Exploring a minibinder against Peptidase M15A, swap by swap

The target is the bacterial Peptidase M15A: MSVYLSPNFTLQELIVSQTAARQGLRNLPGPGERVNLERLAKTVLQPLRDHVGRPVVITSGYRSLAVNRAVGGSSGSAHMSGLAADLHIPGMSVRQVMHTIKGLQLPFDQMIDEFGSWVHVGLSTGRNRHQILNARFVNGRAHYTELKL

The starting minibinder is: QDIDADSSSSEAFIIFEELKEALKDDFEISEDNFELLFKAAILFAYKNVDEEVIKAFTESYSKKKQKVFLKLAKKFEKAGKTSEFAKKFREYVQ

All structures and outcomes here are computed predictions, and none comes from an experiment.

How does the candidate D6S+I42K compare with the starting binder? Result: it underperforms in silico and is dropped. Asp6, in the binder's N-terminal loop, hydrogen-bonds to the target's Ser77, Ala78 and Gln110 and lies against His120, while Ile42 in binder helix 2 rests on target Thr59, Ser117 and Trp118. The candidate has no reliable pose. Shorter, uncharged serine may fail to sustain the aspartate's network, but this pair cannot separate the two swaps.

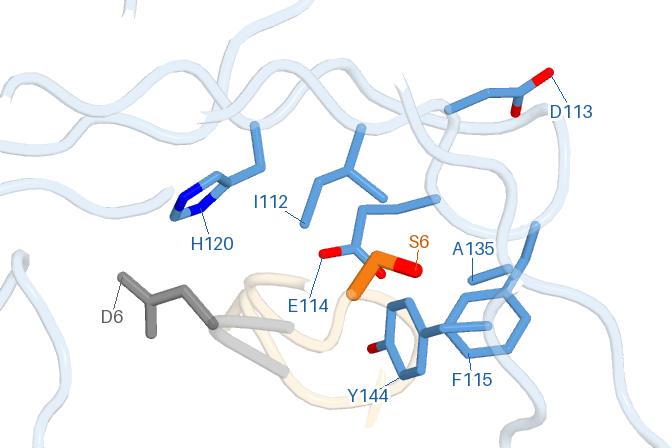
D6S laid onto the earlier pose near target Glu114, His120 and Tyr144, with the old side chain gray, the new one orange and target residues blue. Only one of the repeated predictions is pictured each time, with dashes for its possible hydrogen bonds; a bond that most other predictions lack is treated as absent in the text.

What happens with S8G+I42K+A45E+F57Y? Result: predicted binding is improved, and this becomes the running best. In the binder's loop, Gly8 gives up serine's hydrogen bonds to target Arg63 and Asp86. In helix 2, Lys42 stays against target Thr59 and Trp118, and Glu45 reaches Gln18, which alanine only grazed. In helix 3, Tyr57 keeps the ring contacts with target His88 and Pro90, adds Val57, and hydrogen-bonds to His88. No swap earns the credit alone, but I42K is tolerated here, which casts suspicion on D6S in the previous candidate.

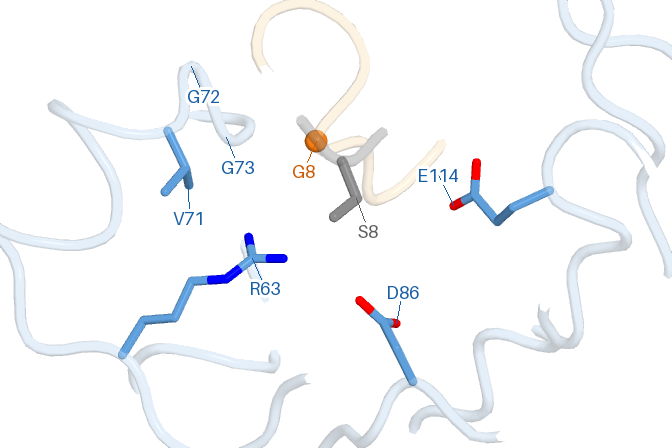
S8G with target Arg63, Val71, Asp86 and Glu114.

What does D4Y do in the binder's N-terminal loop? Result: it is inferior by the score, so Asp4 stays. Asp4 hydrogen-bonds to target Gln110 through its backbone, and with tyrosine no dependable pose emerges. Any residue could offer that backbone, so the bulky ring or the lost charge may instead disturb how the loop settles.

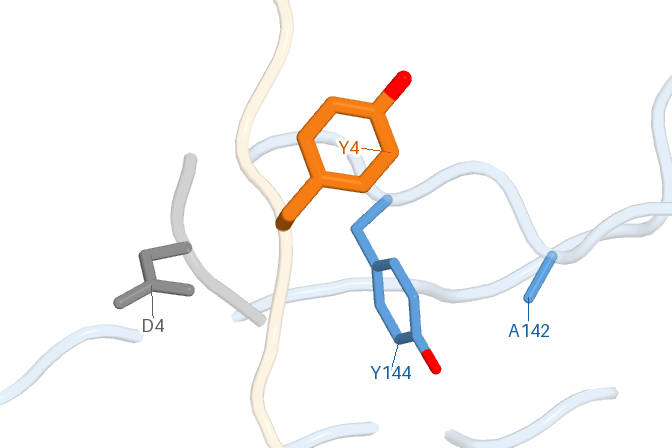
D4Y with target Ala142 and Tyr144.

How does K39L fare in binder helix 2? Result: it outperforms the running best in silico and takes its place. Lys39 hydrogen-bonds to target His88 and touches both His88 and Ser117. Leucine keeps only the packing on His88, while binder Tyr46 gains a hydrogen bond to the backbone of target Ile58. A nonpolar side chain may suit the histidine ring better than a flexible, charged one that is costly to shield from water.

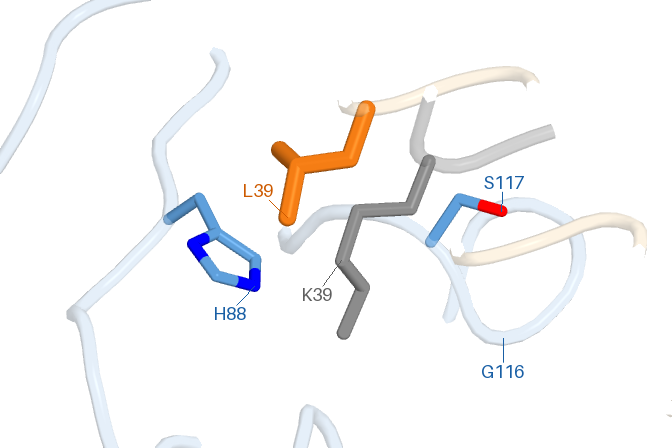
K39L with target His88, Gly116 and Ser117.

Where does E45V+Y57F leave the binder? Result: predicted binding is sharply reduced, and the pair is discarded. Val45 in helix 2 touches target Gln18 and Thr59 but lacks glutamate's hydrogen bond to Gln18 and salt bridge with Arg22. Phe57 in helix 3 loses the hydrogen bond to target His88 and only brushes Pro90, and the whole pose shifts. The missing hydroxyl could matter, as could valine's poor fit to helices.

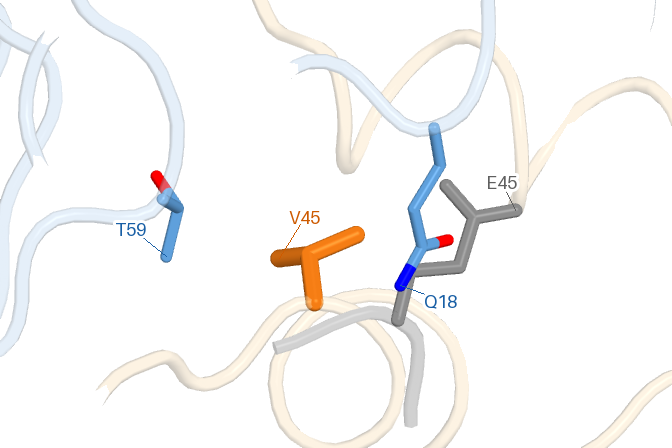
E45V with target Gln18 and Thr59, the old binder laid onto the new pose.

What about Y57W in binder helix 3? Result: it underperforms by a wide margin in silico, so Tyr57 is kept. Tyrosine packs against target Val57, His88 and Pro90 and hydrogen-bonds to His88, whereas tryptophan retains only Pro90. Binder Tyr61 picks up a bond to His88, evidently without making up the loss. This single swap suggests that the site favors tyrosine's size and hydroxyl over a larger ring.

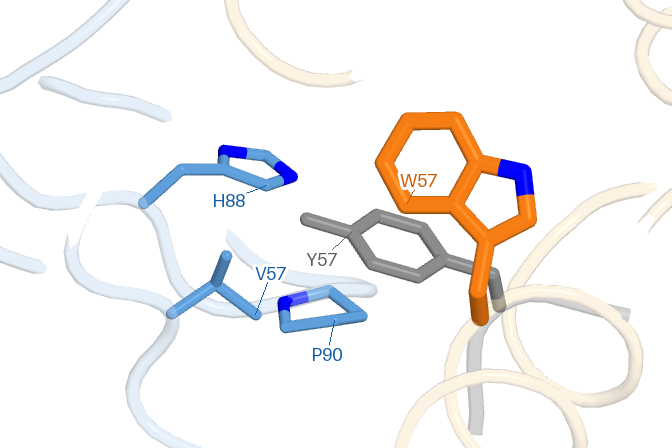
Y57W with target Val57, His88 and Pro90.

How does L39K+K42I+E45A+Y57F compare? Result: this return to starting residues in helices 2 and 3 is inferior by the score and is set aside. Binder Lys39 now hardly meets target His88, and Ala45 hardly meets Gln18. Ile42 has no stable contact, where lysine packed and hydrogen-bonded with target Gln18 and Thr59. Phe57 still lies on His88 and Pro90, without the hydrogen bond. The loss fits the earlier gains, though it cannot be divided among the swaps.

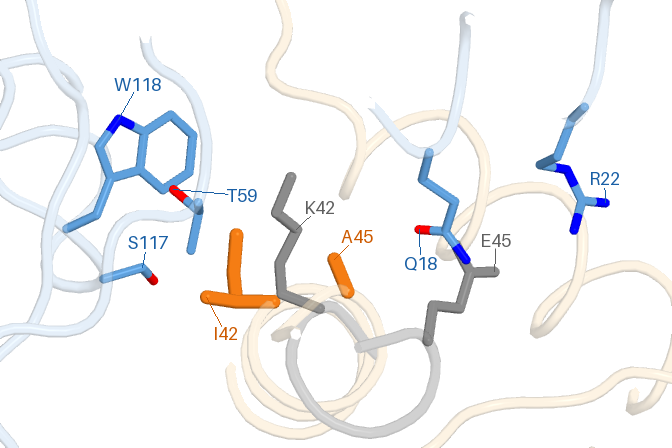
K42I and E45A with target Gln18, Arg22, Thr59 and Trp118.

What comes of D4W+E11M+K42T+E45L? Result: predicted binding is reduced, and the running best stands. In the binder's loop, Trp4 trades the backbone bond to target Gln110 for contact with Ser74. Met11 in helix 1 loses glutamate's hold on target Val71. In helix 2, Thr42 makes no lasting contact and Leu45 only skims Gln18. The pose shifts, and binder Ile3 leaves target Leu133, Tyr144 and Thr145. Removing so many charged side chains may unsettle the fit, but no single cause stands out.

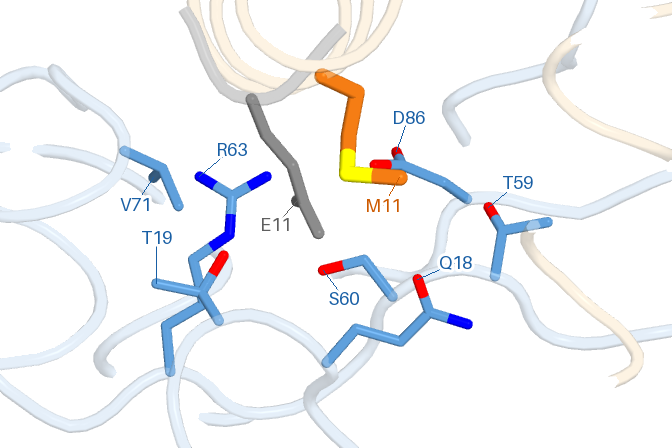
E11M with target Arg63, Val71 and Asp86 among its neighbors.

How does the binder respond to F13H+E45W+E52Y+V53I? Result: the candidate underperforms in silico and is not kept. His13 in helix 1 largely loses phenylalanine's packing on target Phe137 and Gly140. Trp45 in helix 2 lies against target Gln18 and Arg22 without glutamate's polar bonds. In helix 3, Tyr52 keeps target Pro55 but forfeits a salt bridge with Arg49, and Ile53 sits more loosely on Pro55 and Val57 than valine did. Any of these losses could contribute.

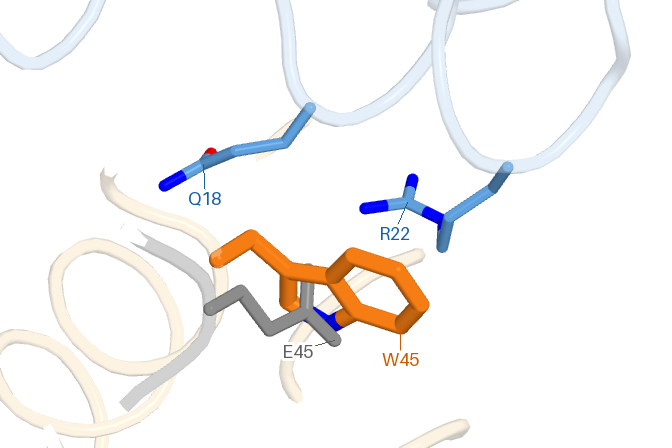
E45W with target Gln18 and Arg22.

What does A56R do in binder helix 3? Result: it is far inferior by the score, and Ala56 remains. Alanine's methyl group nestles against target Pro55 and Pro90, while the arginine candidate finds no convincing pose. The likely reason is that this close, nonpolar contact leaves little room for a long, charged side chain.

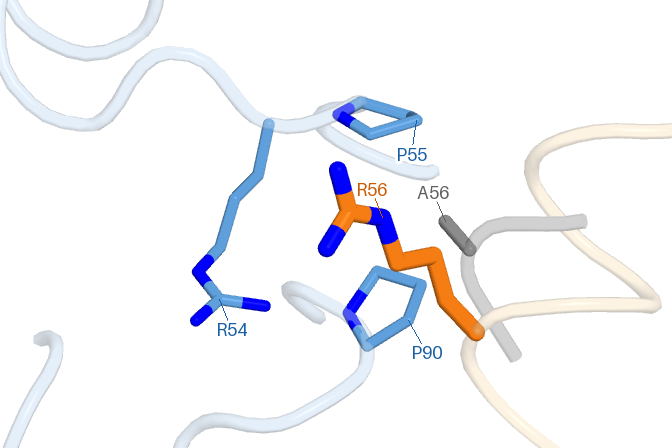
A56R with target Arg54, Pro55 and Pro90.

How does G8Y+S9D fare where the binder's loop enters helix 1? Result: predicted binding is essentially unchanged, and the pair is not adopted. Tyr8 packs against target Phe115 and Ala142, where glycine made only glancing contacts with Arg63 and Tyr144. Asp9 gives up serine's contact with Phe115, and binder Ser7 and Phe13 also lose some packing. Gains and losses may cancel.

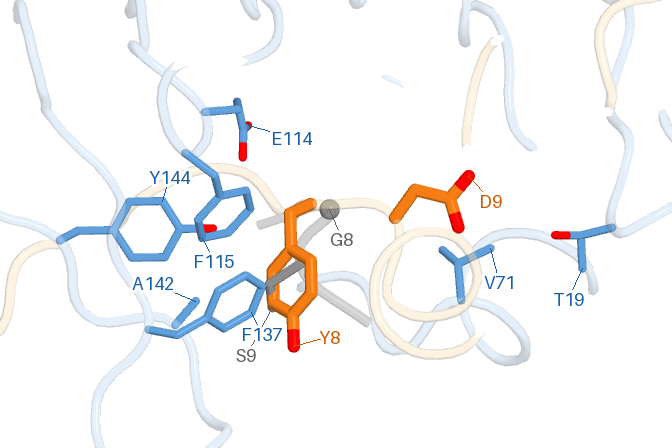
G8Y and S9D with target Val71, Phe115, Ala142 and Tyr144.

What follows from E35K in binder helix 2? Result: it ties with the running best in silico, so Glu35 stays. Glutamate lies against target Gly116 and Ser117. Lysine keeps Gly116 and hydrogen-bonds to Ser117 through its backbone. Neither target residue is charged, which may explain why reversing the charge matters so little.

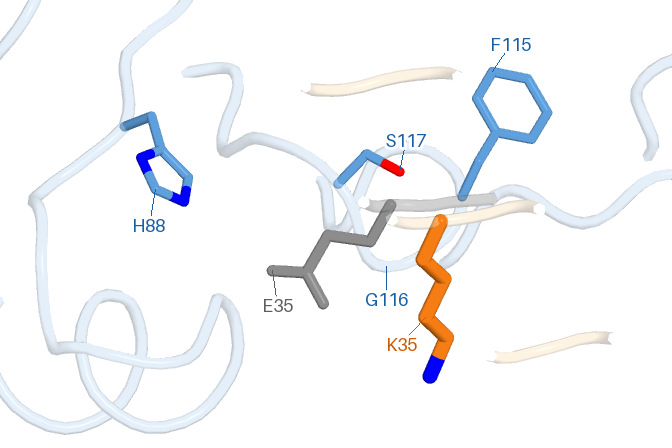
E35K with target His88, Gly116 and Ser117.

And S10K, in binder helix 1? Result: it is about level by the score and is not carried forward. Serine just brushes target Val71 and Gly72, and the longer lysine packs against both. Binder Tyr46 loses its bond to target Ile58. Extra contact with this target loop appears to bring no net benefit.

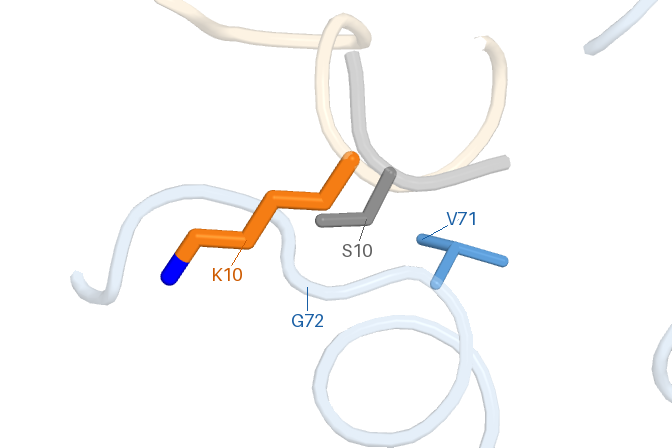
S10K with target Val71 and Gly72.

What does E45A do by itself in binder helix 2? Result: predicted binding stays about the same, and Glu45 is retained. Alanine still touches target Gln18 but loses both the hydrogen bond to it and the salt bridge with Arg22. Those bonds therefore seem dispensable, perhaps because water competes for them. This makes their loss an unlikely sole cause of the drop with E45V+Y57F and points more toward Tyr57.

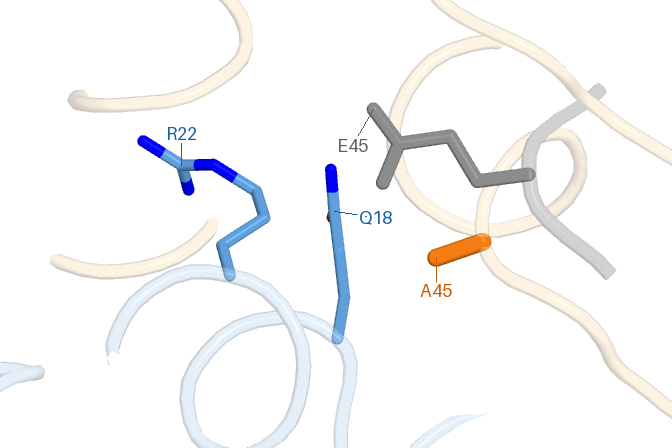
E45A with target Gln18 and Arg22.

How does D2N+F38L compare? Result: it is superior by the score and becomes the running best. Binder position 2, in the N-terminal loop, makes no persistent target contact with either residue. In helix 2, Leu38 keeps phenylalanine's contacts with target Ser117 and Trp118 and adds Phe115. Leucine may fit this aromatic patch more snugly, although the removal of a charge at position 2 could also contribute.

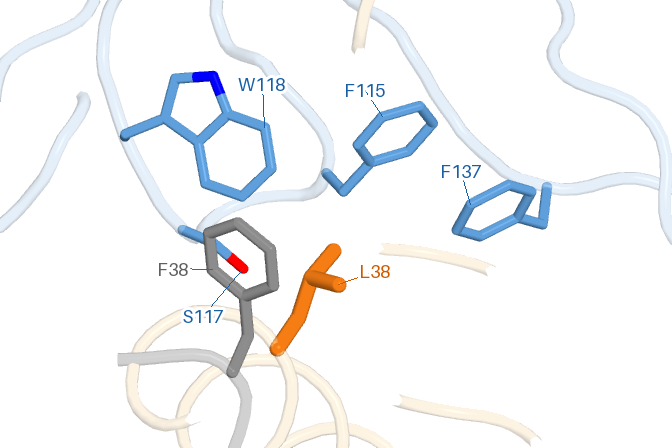
F38L with target Phe115, Ser117, Trp118 and Phe137.

What happens with E45K in binder helix 2? Result: it outperforms the running best in silico and replaces it. Lysine keeps the packing on target Gln18 and gives up the salt bridge with Arg22, so local contacts do not explain the gain. Farther away, the backbones of binder Gly8 and Ser9 gain hydrogen bonds to target Glu114 and Tyr144, respectively, and binder Ala12 meets Phe137. A subtle reseating of the binder may be responsible.

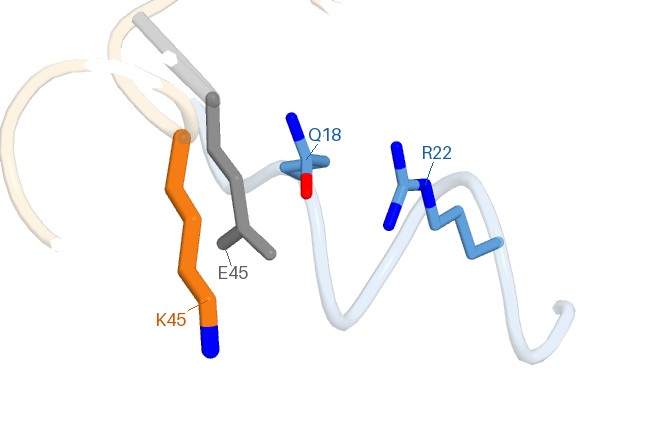
E45K with target Gln18 and Arg22.

What does F34D do in binder helix 2? Result: predicted binding is greatly reduced, so Phe34 stays. Phenylalanine packs against target Phe137, whereas aspartate holds no steady contact, and the backbone bonds from binder Gly8 and Ser9 disappear too. A small, charged group is probably a poor partner for this aromatic surface.

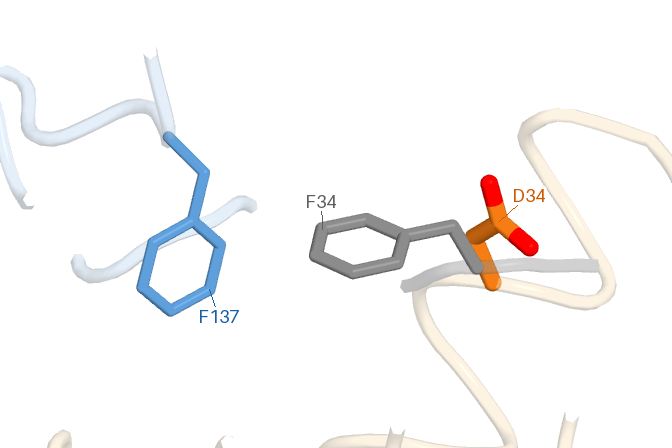
F34D with target Phe137.

The overall best design carries D2N+S8G+F38L+K39L+I42K+A45K+F57Y relative to the start. It is far superior to the starting binder by the score, and its interface is predicted with confidence.

Its sequence is: QNIDADSGSSEAFIIFEELKEALKDDFEISEDNFELLLLAAKLFKYKNVDEEVIKAYTESYSKKKQKVFLKLAKKFEKAGKTSEFAKKFREYVQ

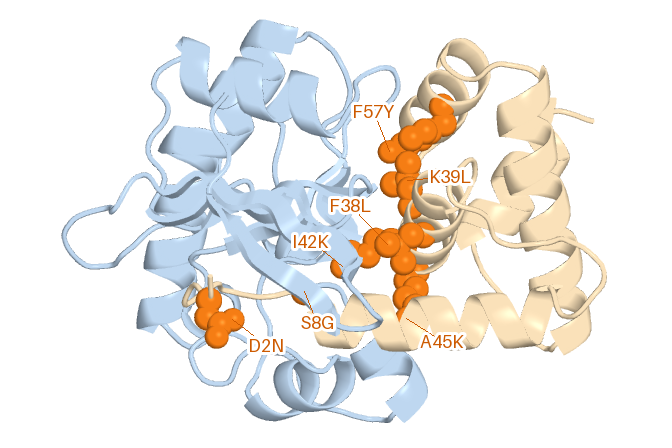
The whole final complex, with the target pale blue, the binder pale orange and side chains that differ from the start as orange spheres.

For this target, the predictions favor nonpolar side chains along binder helix 2: Phe34 against target Phe137, Leu39 against His88 and, less certainly, Leu38 against Phe115 and Trp118. Binder Lys42 ends up packing on target Thr59 and Trp118 and forming a salt bridge with Asp86, though it is never tested alone. In helix 3, they favor a small Ala56 against target Pro55 and Pro90, and Tyr57 to both pack on and hydrogen-bond to His88. In the N-terminal loop, they favor keeping Asp4, with its backbone bond to target Gln110, and probably Asp6, with its network around Ser77 and His120.

Binder positions 10 and 35 appear tolerant, and lysine is preferred at 45 even though glutamate can pair with target Arg22. The predictions argue against aspartate at binder position 34, a long, charged residue at 56, tryptophan at 57 and a bulky ring at 4.